Designing an antibody against a DUF3253 domain protein, in problems and solutions

The target is a DUF3253 domain-containing protein from Rhodospirillum rubrum, possibly a single domain of it.

Target sequence: MPRPLPEARLVRETILDLCRAKGGGKTLCPTDIAKALVREGEDWHPYLAPVRREAFALAKAGEIGVFRKGKPIDPGAAHGVIRLGLPVAAPAEAAEGGEAP

Starting antibody, heavy and light variable domains, each numbered sequentially: VH: QVQLQQSGPELVKPGASVKISCKASGYDISEAWMNWVKQRPGQGLEWIGRISLLFDIINYSEKFKGKATLTADKSSSTAYMHLSSLTSVDSAVYFCARIGGFGSPFSAMDYWGQGTSVTVSS VL: DILLTQSPAILSVSPGERVSLSCRASQSVTNYLHWYQQRTNGSPRPLIKYTSELLSGIPSRFSGSGSGTDFTLNINSVESEDIADYFCQQSRSLPLTFGAGTKLELK

In silico complex, binder last:
């Protein structure tokens, strides 16, 4: 039987650990986080929604950055394909959203 | 089924380097984390670091940065640990150990190699 | 670094006794605490993952409990094959750390 989805704290900690382990200037996709949360034989697809939810919460708290095409984006406007990484200081002119799904 | 076979014992002089191999069979080495662990008599177990080919991540314990270098080769299904500038405190048994689960860095180490003894003799 | 303190260091028991091995963390590891057995000249073998989940092939006389900072490995009825060192290990934070172990021996 499939086990229950992981609690929010485990999801947040996995995001933080993998972003930190990846290092500054590098990113991971939500799929990478989902794959790290599953156990042997589990389907990782149901984990994507909790991963995205907790990633946005962490990004709003400033603990991670959300990126599109290598550029940081505002977590409140994040949609479509995103990547996750350590926060960077972003000058206003460096922040770009613009790719629609 | 899963098996980790390590290279044989090493007897070396201070200042030398060694490269320990860990050949994996029964699974795809690129889909699981490989850890390395040191054990000295009476000192217990120390985590050295881990490598994931899936995520392209290598983490080291701060104590082993500059001492250990981790690599892995998917085509030969072999993980490697290089230890440099050996001294007497590096004499130990070294294990490779897989973390179970698909990609999870948090699970237990479910399969261990048989250990590789390194003796640094002055 | 999260320090894991195991007690007792050595535990001498008779066959059939129930034993409890303690592992205390210097800060919360939630349930990211695993237990290993190591026989003389052997490699560590996982017994329990995530505090209480028994690994496949491990006898049901082994069980784990606890949370946060205080964890226990229980052996309901010790058998001669259980003579070994027992280690706890946390995976909550890098670096991964191990306890110093408890040596289980028979009287």
């Amino acid at each position: 039987m499939p086990r229950p989805l992981p609690e929010a704290r485990l999801v947040r900690e996995t995001i933080l650990d993998l972003c930190r382990a990846k290092g500054g200037g590098k990113t991971l996709c939500p799929t990478d986080i989902a794959k790290a949360l599953v156990r042997e034989g589990e389907d990782w697809h149901p984990y994507l929604a909790p991963v995205r939810r907790e990633a946005f919460a962490l990004a709003k708290a400033g603990e991670i950055g959300v990126f599109r095409k290598g550029k940081p984006i505002d977590p409140g406007a994040a949609h479509g394909v995103i990547r996750l990484g350590l926060p960077v200081a972003a000058p206003a002119e460096a922040a770009e959203g613009g790719e629609a799904p | 089924q899963v098996q980790l076979q390590q290279s044989g014992p090493e007897l070396v002089k201070p200042g030398a380097s060694v490269k320990i191999s860990c050949k994996a069979s029964g699974y795809d080495i690129s889909e699981a984390w490989m850890n390395w662990v040191k054990q000295r008599p009476g000192q217990g177990l120390e985590w050295i670091g881990r490598i994931s080919l899936l995520f392209d991540i290598i983490n080291y314990s701060e104590k082993f940065k500059g001492k250990a270098t981790l690599t892995a080769d998917k085509s030969s299904s072999t993980a490697y640990m290089h230890l440099s500038s050996l001294t007497s405190v590096d004499s130990a048994v070294y294990f490779c150990a897989r973390i179970g689960g698909f990609g999870s860095p948090f699970s237990a180490m479910d399969y261990w190699g048989q250990g590789t003894s390194v003796t640094v003799s002055s | 670094d999260i320090l894991l303190t195991q007690s007792p260091a050595i535990l001498s028991v008779s066959p059939g006794e129930r034993v409890s091995l303690s592992c205390r963390a210097s800060q919360s590891v939630t349930n990211y605490l695993h237990w290993y057995q190591q026989r003389t000249n052997g490699s560590p073998r996982p017994l329990i993952k995530y505090t209480s989940e028994l690994l496949s092939g491990i006898p049901s006389r082994f069980s784990g409990s606890g949370s946060g900072t205080d964890f226990t490995l229980n052996i309901n009825s010790v058998e001669s094959e259980d003579i070994a060192d027992y280690f706890c290990q946390q995976s909550r934070s890098l670096p991964l750390t191990f306890g110093a172990g408890t040596k289980l021996e028979l009287k």

Structures and outcomes alike are computed, not measured: each binding effect is judged from a modelled complex and how its interface scores.

1. Problem: Light R92 sits in CDR-L3. In the parent, the starting antibody, it forms a salt bridge with target E13 and also lies near target R9, which carries the same charge. Would the substitution light R92L help or hurt the interaction with the target? Solution: Hurt, and by a wide margin, according to the prediction. The parent stays. The model no longer places L92 reliably, so no new contacts can be read. The likely reason is charge: leucine is uncharged and cannot replace the salt bridge to E13.

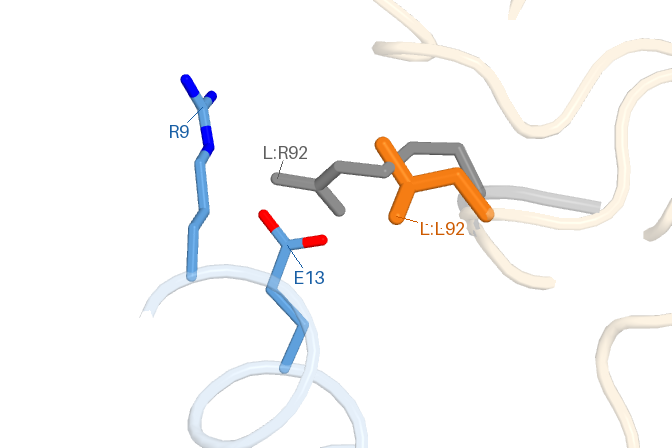
Light R92L, with the old side chain in gray, the new one in orange and target residues R9 and E13 in blue. Throughout, dashed lines are the polar contacts of just the one model drawn; the text goes by what most predictions agree on, which may be fewer bonds.

2. Problem: Heavy F55 is in CDR-H2. Its backbone hydrogen-bonds to target K22, while its ring packs against D32 and A36 on the target. Does the substitution heavy F55A hurt the binder's binding? Solution: Yes, the prediction is that it hurts binding badly, and the parent is kept. A55 has no dependable position in the model, so its contacts are unknown. Alanine is probably too small to cover the D32 and A36 surface that phenylalanine fills.

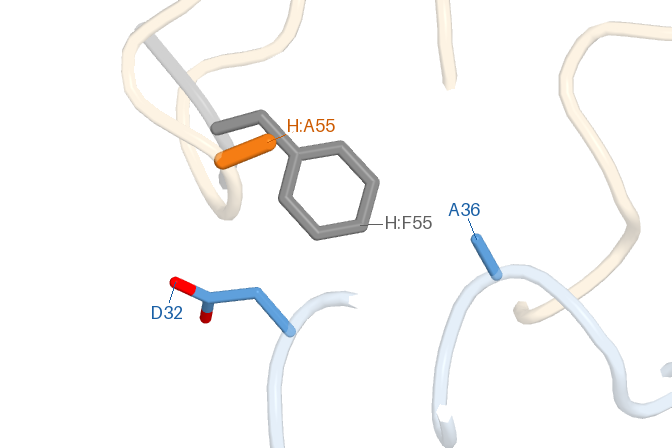
Heavy F55A beside target residues D32 and A36.

3. Problem: Two substitutions arrive together, heavy I57Y + light Y32L. Heavy I57, in CDR-H2, packs against target L18, A21 and K22; light Y32, in CDR-L1, packs against target L10. If you can, please tell me: with this double mutant, does the binder become less sticky toward the target? Solution: Yes, much less sticky, as far as the model can tell, so the parent is unchanged. Neither new side chain is placed with confidence. Tyrosine is bulkier and more polar than isoleucine and may suit the L18 and A21 surface poorly, but the light-chain change could equally be to blame. The pair does not separate them.

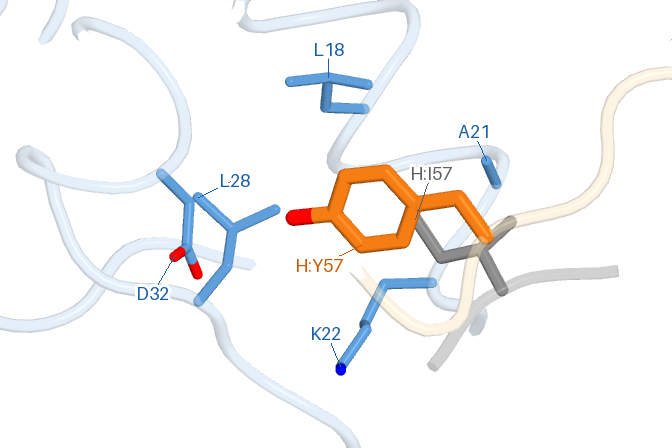
Heavy I57Y, with target residues L18, A21, K22, L28 and D32.

4. Problem: The next mutant carries heavy I99V + heavy G101S, both in CDR-H3. I99 has no lasting contact with the target, and G101 only grazes target E40. Would these substitutions help or hurt the interaction with the target? Solution: Hurt, the prediction says, plainly though not drastically. The parent stands. V99 still touches nothing steadily, while S101 gains a hydrogen bond to target E40. Elsewhere, heavy F55 loses its packing on target A36. One polar contact gained may not make up for hydrophobic contact lost, but the drop cannot be assigned to either substitution.

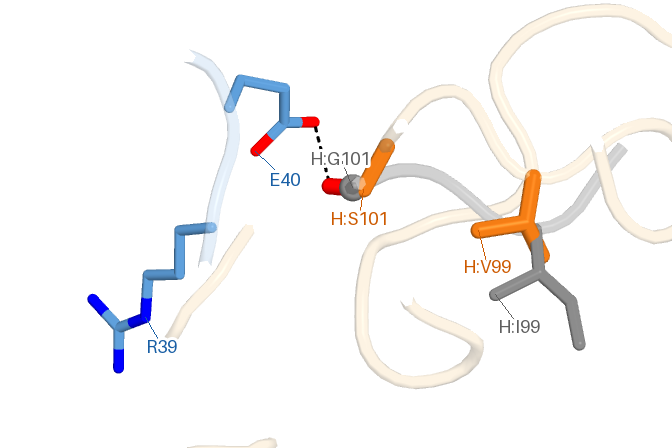
Heavy G101S and heavy I99V, with target residues R39 and E40.

5. Problem: Consider heavy D56Q + heavy F106I. D56, in CDR-H2, makes only slight contact with target K22. F106, in CDR-H3, packs its ring against target L10 and T14. Does this pair of substitutions hurt the binder's binding? Solution: Yes, binding is predicted to be worse, and the parent remains. The model cannot settle either new residue, so there are no contacts to compare. Isoleucine lacks the flat aromatic ring that F106 offers, and glutamine lacks the negative charge that D56 holds near K22. Either loss could matter, and the pair does not show which does.

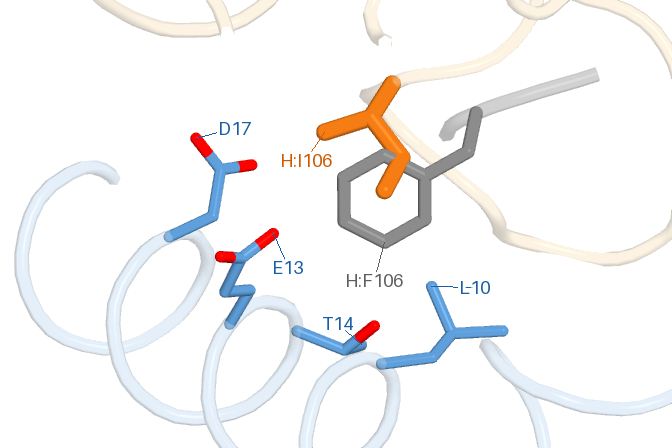
Heavy F106I near target residues L10, E13, T14 and D17.

6. Problem: Heavy G101Y + heavy S104Y puts two tyrosines into CDR-H3. G101 brushes target E40; the S104 side chain hydrogen-bonds to the backbone of target A36. If you can, please tell me: with this mutant, does the binder become less sticky toward the target? Solution: Yes, it is expected to be far less sticky. The parent carries on unaltered. Both tyrosines lack a trustworthy placement. The likely trouble is size, since two large rings replace two of the smallest residues in a loop that lies against the target. Which ring does more harm is not resolved.

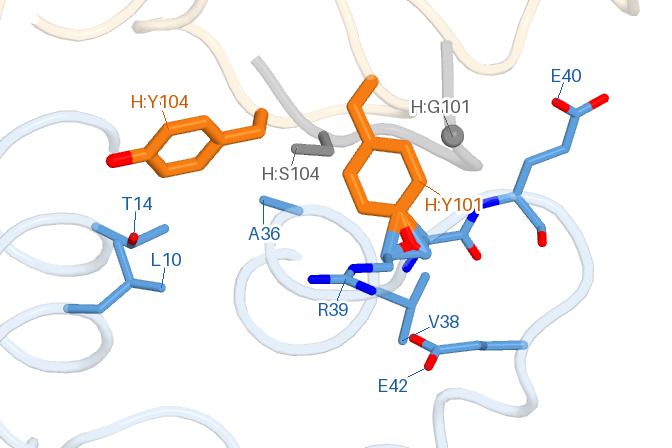
Heavy S104Y and heavy G101Y, with target residues L10, T14, A36, V38, R39, E40 and E42.

7. Problem: Now take heavy I57V + heavy P105D. I57, in CDR-H2, packs against target L18, A21 and K22, and P105, in CDR-H3, packs against target A36. Would these substitutions help or hurt the interaction with the target? Solution: Neither, really; predicted binding is about the same, and the parent is retained. V57 keeps its packing on A21 and K22 but no longer reaches L18. D105 gives up packing on A36, though its backbone now hydrogen-bonds to the backbone of that residue. Heavy F106 also loses contact with target T14. Valine is still a greasy side chain, which may be why position 57 holds most of its contacts.

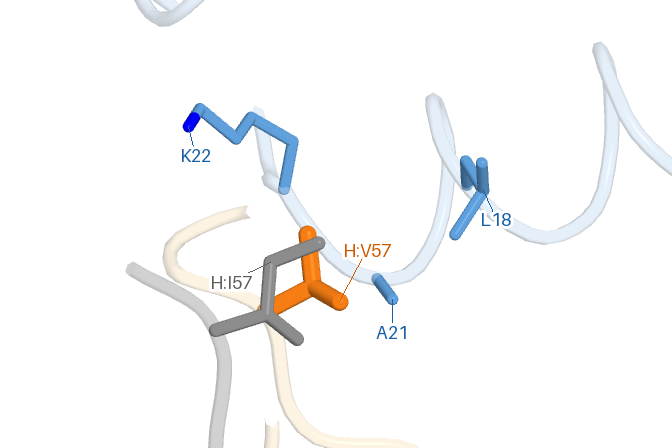
Heavy I57V against target residues L18, A21 and K22.

8. Problem: Heavy N59 lies in CDR-H2 and makes only marginal contact with target A21. Does the substitution heavy N59K hurt the binder's binding? Solution: Yes, the model predicts weaker binding, and the parent stays in place. K59 cannot be located with confidence. Lysine brings a positive charge to the neighborhood of target K22, which is also positive, so repulsion is a plausible cause. Without a reliable pose, this remains a guess.

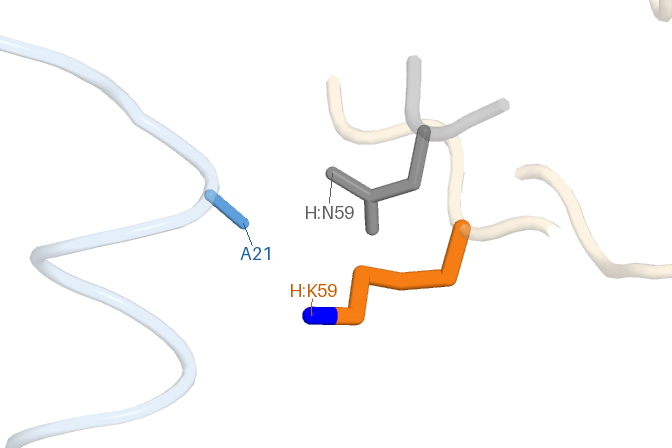
Heavy N59K and target residue A21.

9. Problem: Light L94 is in CDR-L3 and has no steady contact with the target. If you can, please tell me: with the light L94V mutant, does the binder become less sticky toward the target? Solution: No, it is predicted to become stickier, and this mutant becomes the new parent. V94 has no steady target contact either, so the contacts do not explain the gain. Valine is slightly smaller than leucine, and any benefit may come indirectly, through the antibody's own packing.

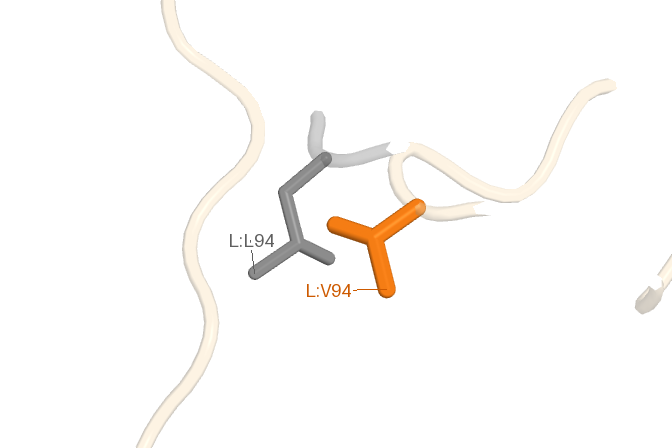
Light L94V, with no target residue close enough to be drawn.

10. Problem: Heavy F55, in CDR-H2, still hydrogen-bonds to target K22 through its backbone and packs against target D32 and A36. Would the substitution heavy F55Y help or hurt the interaction with the target? Solution: Help, by prediction, and the mutant takes over as the parent. Y55 keeps the backbone bond to K22 and the packing on D32. Its side chain adds hydrogen bonds to the backbone of D32 and A36, while the packing on A36 is no longer listed and heavy F106 loses its contact with target L37. The gain probably comes from tyrosine's hydroxyl, which adds polar contact to a ring of similar size.

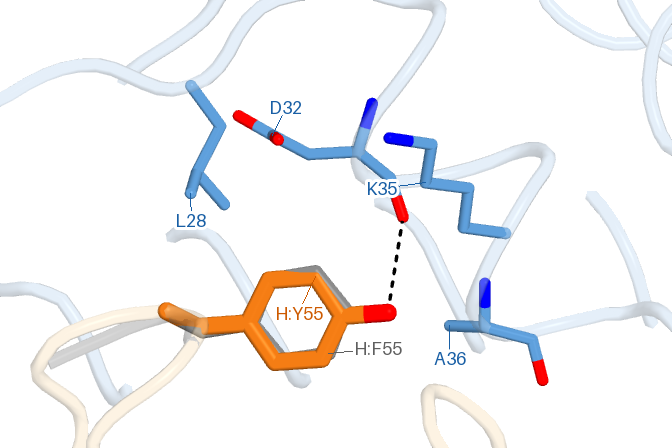
Heavy F55Y, with target residues L28, D32, K35 and A36.

11. Problem: The substitutions are heavy Y55I + light R92S. Y55 now holds the contacts just described with target K22, D32 and A36. Light R92 pairs with target E13, packs against target L10 and lies near the like-charged R9. Does this double mutant hurt the binder's binding? Solution: Yes, severely, in the model's judgment. The parent is untouched. Neither I55 nor S92 receives a firm position. Isoleucine cannot form tyrosine's side-chain hydrogen bonds, and serine has no charge to offer E13. Both losses point the same way, and their shares cannot be told apart.

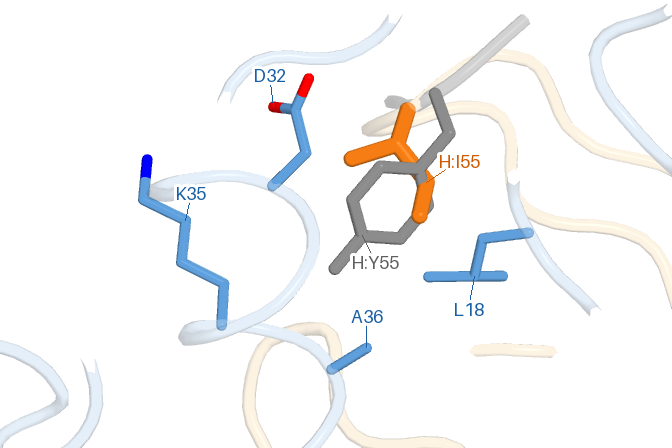
Heavy Y55I, with target residues L18, D32, K35 and A36.

12. Problem: Heavy D110 sits near the end of CDR-H3. In the starting antibody it lay close to target E40, which has the same negative charge; in the current parent it has no steady target contact. If you can, please tell me: with the heavy D110R mutant, does the binder become less sticky toward the target? Solution: Yes, far less sticky, the prediction runs, so the parent is kept. R110 makes no steady contact itself. Around it, heavy S107 loses a hydrogen bond to target E40, light R92 is no longer near R9, and heavy F102 gains packing on target K35. Simple charge logic would have favored arginine near E40, so the size of the loss is not explained by these contacts.

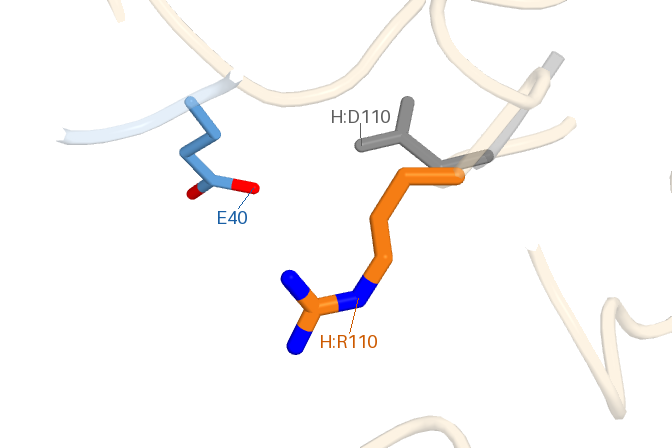
Heavy D110R and target residue E40.

13. Problem: The next mutant combines heavy G103Y + light R92Y. G103, in CDR-H3, lightly touches target K35 and A36. Light R92, in CDR-L3, has its salt bridge to target E13, its packing on L10 and its closeness to R9. Would these substitutions help or hurt the interaction with the target? Solution: Hurt, and heavily, the model suggests. The parent does not change. No reliable contacts can be given for either tyrosine. A neutral tyrosine at light 92 cannot form the salt bridge to E13, and a large ring may not fit where G103 sits. The pair leaves both explanations open.

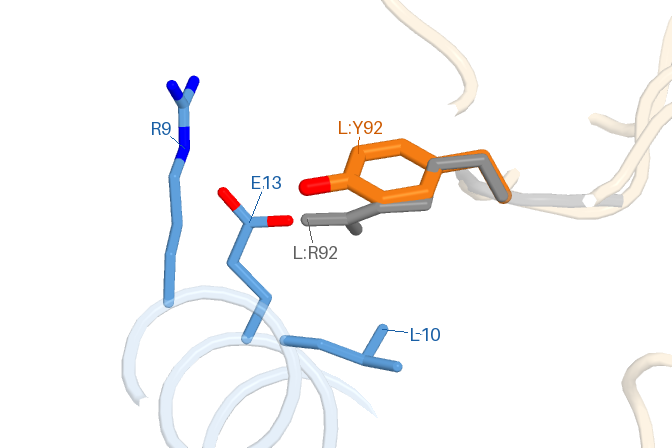
Light R92Y, with target residues R9, L10 and E13.

14. Problem: Heavy P105I + light N31S changes both chains. P105, in CDR-H3, packs against target A36; light N31, in CDR-L1, hydrogen-bonds to target R39. Does this pair of substitutions hurt the binder's binding? Solution: No, it is predicted to help, and the double mutant becomes the parent. I105 still packs on A36 and adds a backbone-to-backbone hydrogen bond with it. S31 keeps the bond to R39. Heavy F106 gains packing on target L37, while heavy S104 loses its bond to the A36 backbone. Isoleucine's larger greasy side chain probably suits A36, although the two substitutions are not tested separately here.

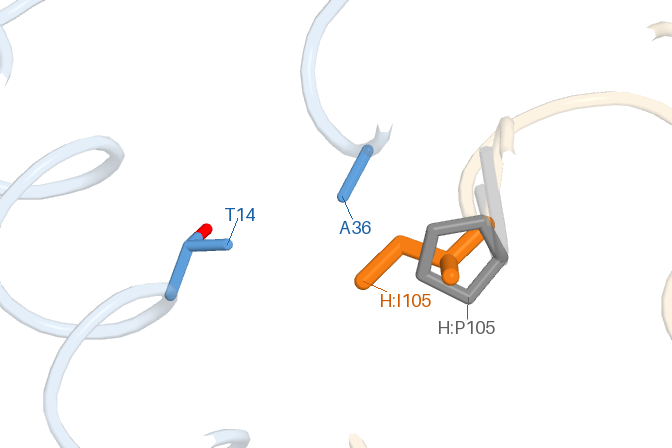
Heavy P105I, with target residues T14 and A36.

15. Problem: Light Y50 is in CDR-L2 and packs against target R39. If you can, please tell me: with the light Y50F mutant, does the binder become less sticky toward the target? Solution: No, it should be about equally sticky, and the parent stays. F50 packs on R39 just as tyrosine does. The two side chains differ only by a hydroxyl, so the ring appears to do most of the work here.

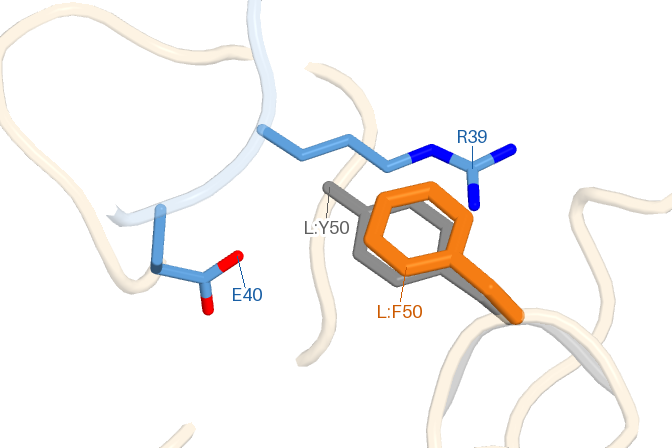
Light Y50F, with target residues R39 and E40.

16. Problem: Heavy Y55, in CDR-H2, hydrogen-bonds to target K22 through its backbone. Its side chain bonds to the backbone of target D32 and packs on that residue. Would the substitution heavy Y55E help or hurt the interaction with the target? Solution: Neither, really; the predicted effect is negligible, and the parent is retained. E55 keeps the backbone bond to K22 and the packing on D32, but loses the side-chain bond and brings its negative charge close to D32's. The surviving contacts may offset that repulsion, so position 55 does not strictly require a ring.

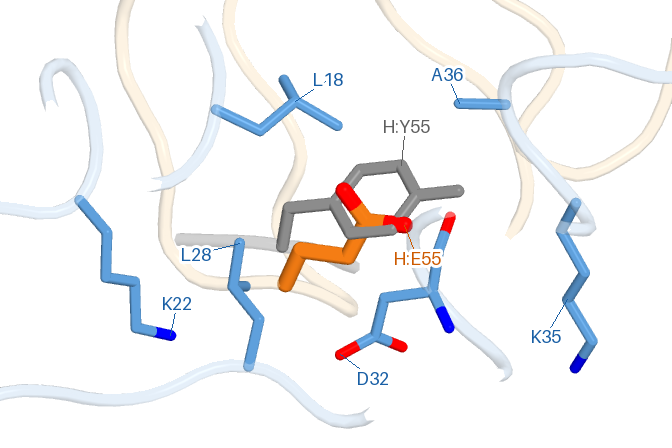
Heavy Y55E, with target residues L18, K22, L28, D32, K35 and A36.

17. Problem: Heavy G101H + light Y50N is the next mutant. G101, in CDR-H3, barely meets target E40; light Y50, in CDR-L2, packs on target R39. Does this pair of substitutions hurt the binder's binding? Solution: Yes, the computed loss is large, and the parent holds its place. H101 packs on E40 and N50 still touches R39, yet heavy S107 loses its hydrogen bond to E40. Histidine's bulk may disturb the loop, and asparagine lacks the aromatic ring that Y50 and F50 share. The blame cannot be divided between them.

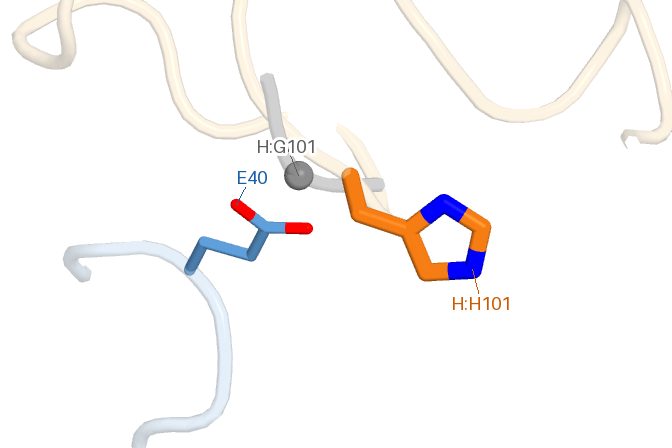
Heavy G101H and target residue E40.

18. Problem: Light S31, in CDR-L1, hydrogen-bonds to target R39. If you can, please tell me: with the light S31A mutant, does the binder become less sticky toward the target? Solution: No, the prediction is essentially level, and the parent remains. A31 only skims R39, because alanine's side chain cannot hydrogen-bond. That bond therefore seems to add little to the predicted binding.

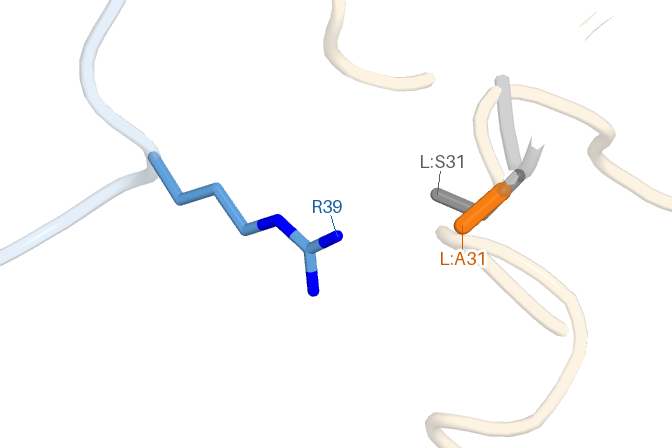
Light S31A and target residue R39.

The last parent is the best design overall, and it is predicted to bind far better than the starting antibody. It carries heavy F55Y and P105I with light N31S and L94V. Whether it truly binds is unknown.

Final antibody, heavy and light variable domains: VH: QVQLQQSGPELVKPGASVKISCKASGYDISEAWMNWVKQRPGQGLEWIGRISLLYDIINYSEKFKGKATLTADKSSSTAYMHLSSLTSVDSAVYFCARIGGFGSIFSAMDYWGQGTSVTVSS VL: DILLTQSPAILSVSPGERVSLSCRASQSVTSYLHWYQQRTNGSPRPLIKYTSELLSGIPSRFSGSGSGTDFTLNINSVESEDIADYFCQQSRSVPLTFGAGTKLELK

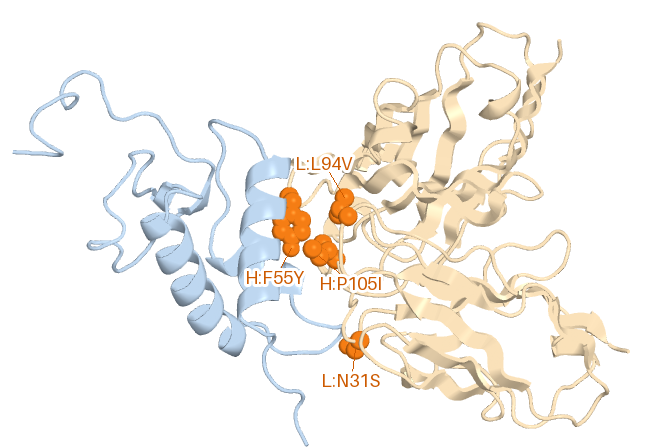
The whole final complex, target in pale blue and antibody in pale orange, with the side chains that differ from the start as orange spheres.

What does this target want from a binder? The predictions favor a positive side chain at light 92, where arginine pairs with target E13 and also packs on L10. Leucine alone costs a great deal there, and serine and tyrosine fail in company with other changes. At heavy 55, they favor a side chain large enough to cover target D32: tyrosine does best, glutamate matches it closely, and alanine fails. Heavy 57 faces L18, A21 and K22 and seems to want a greasy, branched residue, since valine is tolerated in a pair while tyrosine appears only in a losing one.

In CDR-H3, isoleucine at heavy 105 looks well suited to target A36, though it has been tried only alongside a light-chain change. Phenylalanine at heavy 106 packs on L10 and L37 and is probably worth keeping. Light 50 is comfortable with either tyrosine or phenylalanine against R39, whereas light 31 is forgiving.

As for what to avoid, the predictions warn against arginine at heavy 110 and lysine at heavy 59. They also give no support to replacing the glycines at heavy 101 and 103, although every such attempt came with a second substitution. Light L94V is a reminder that a predicted gain can appear without any direct contact to explain it.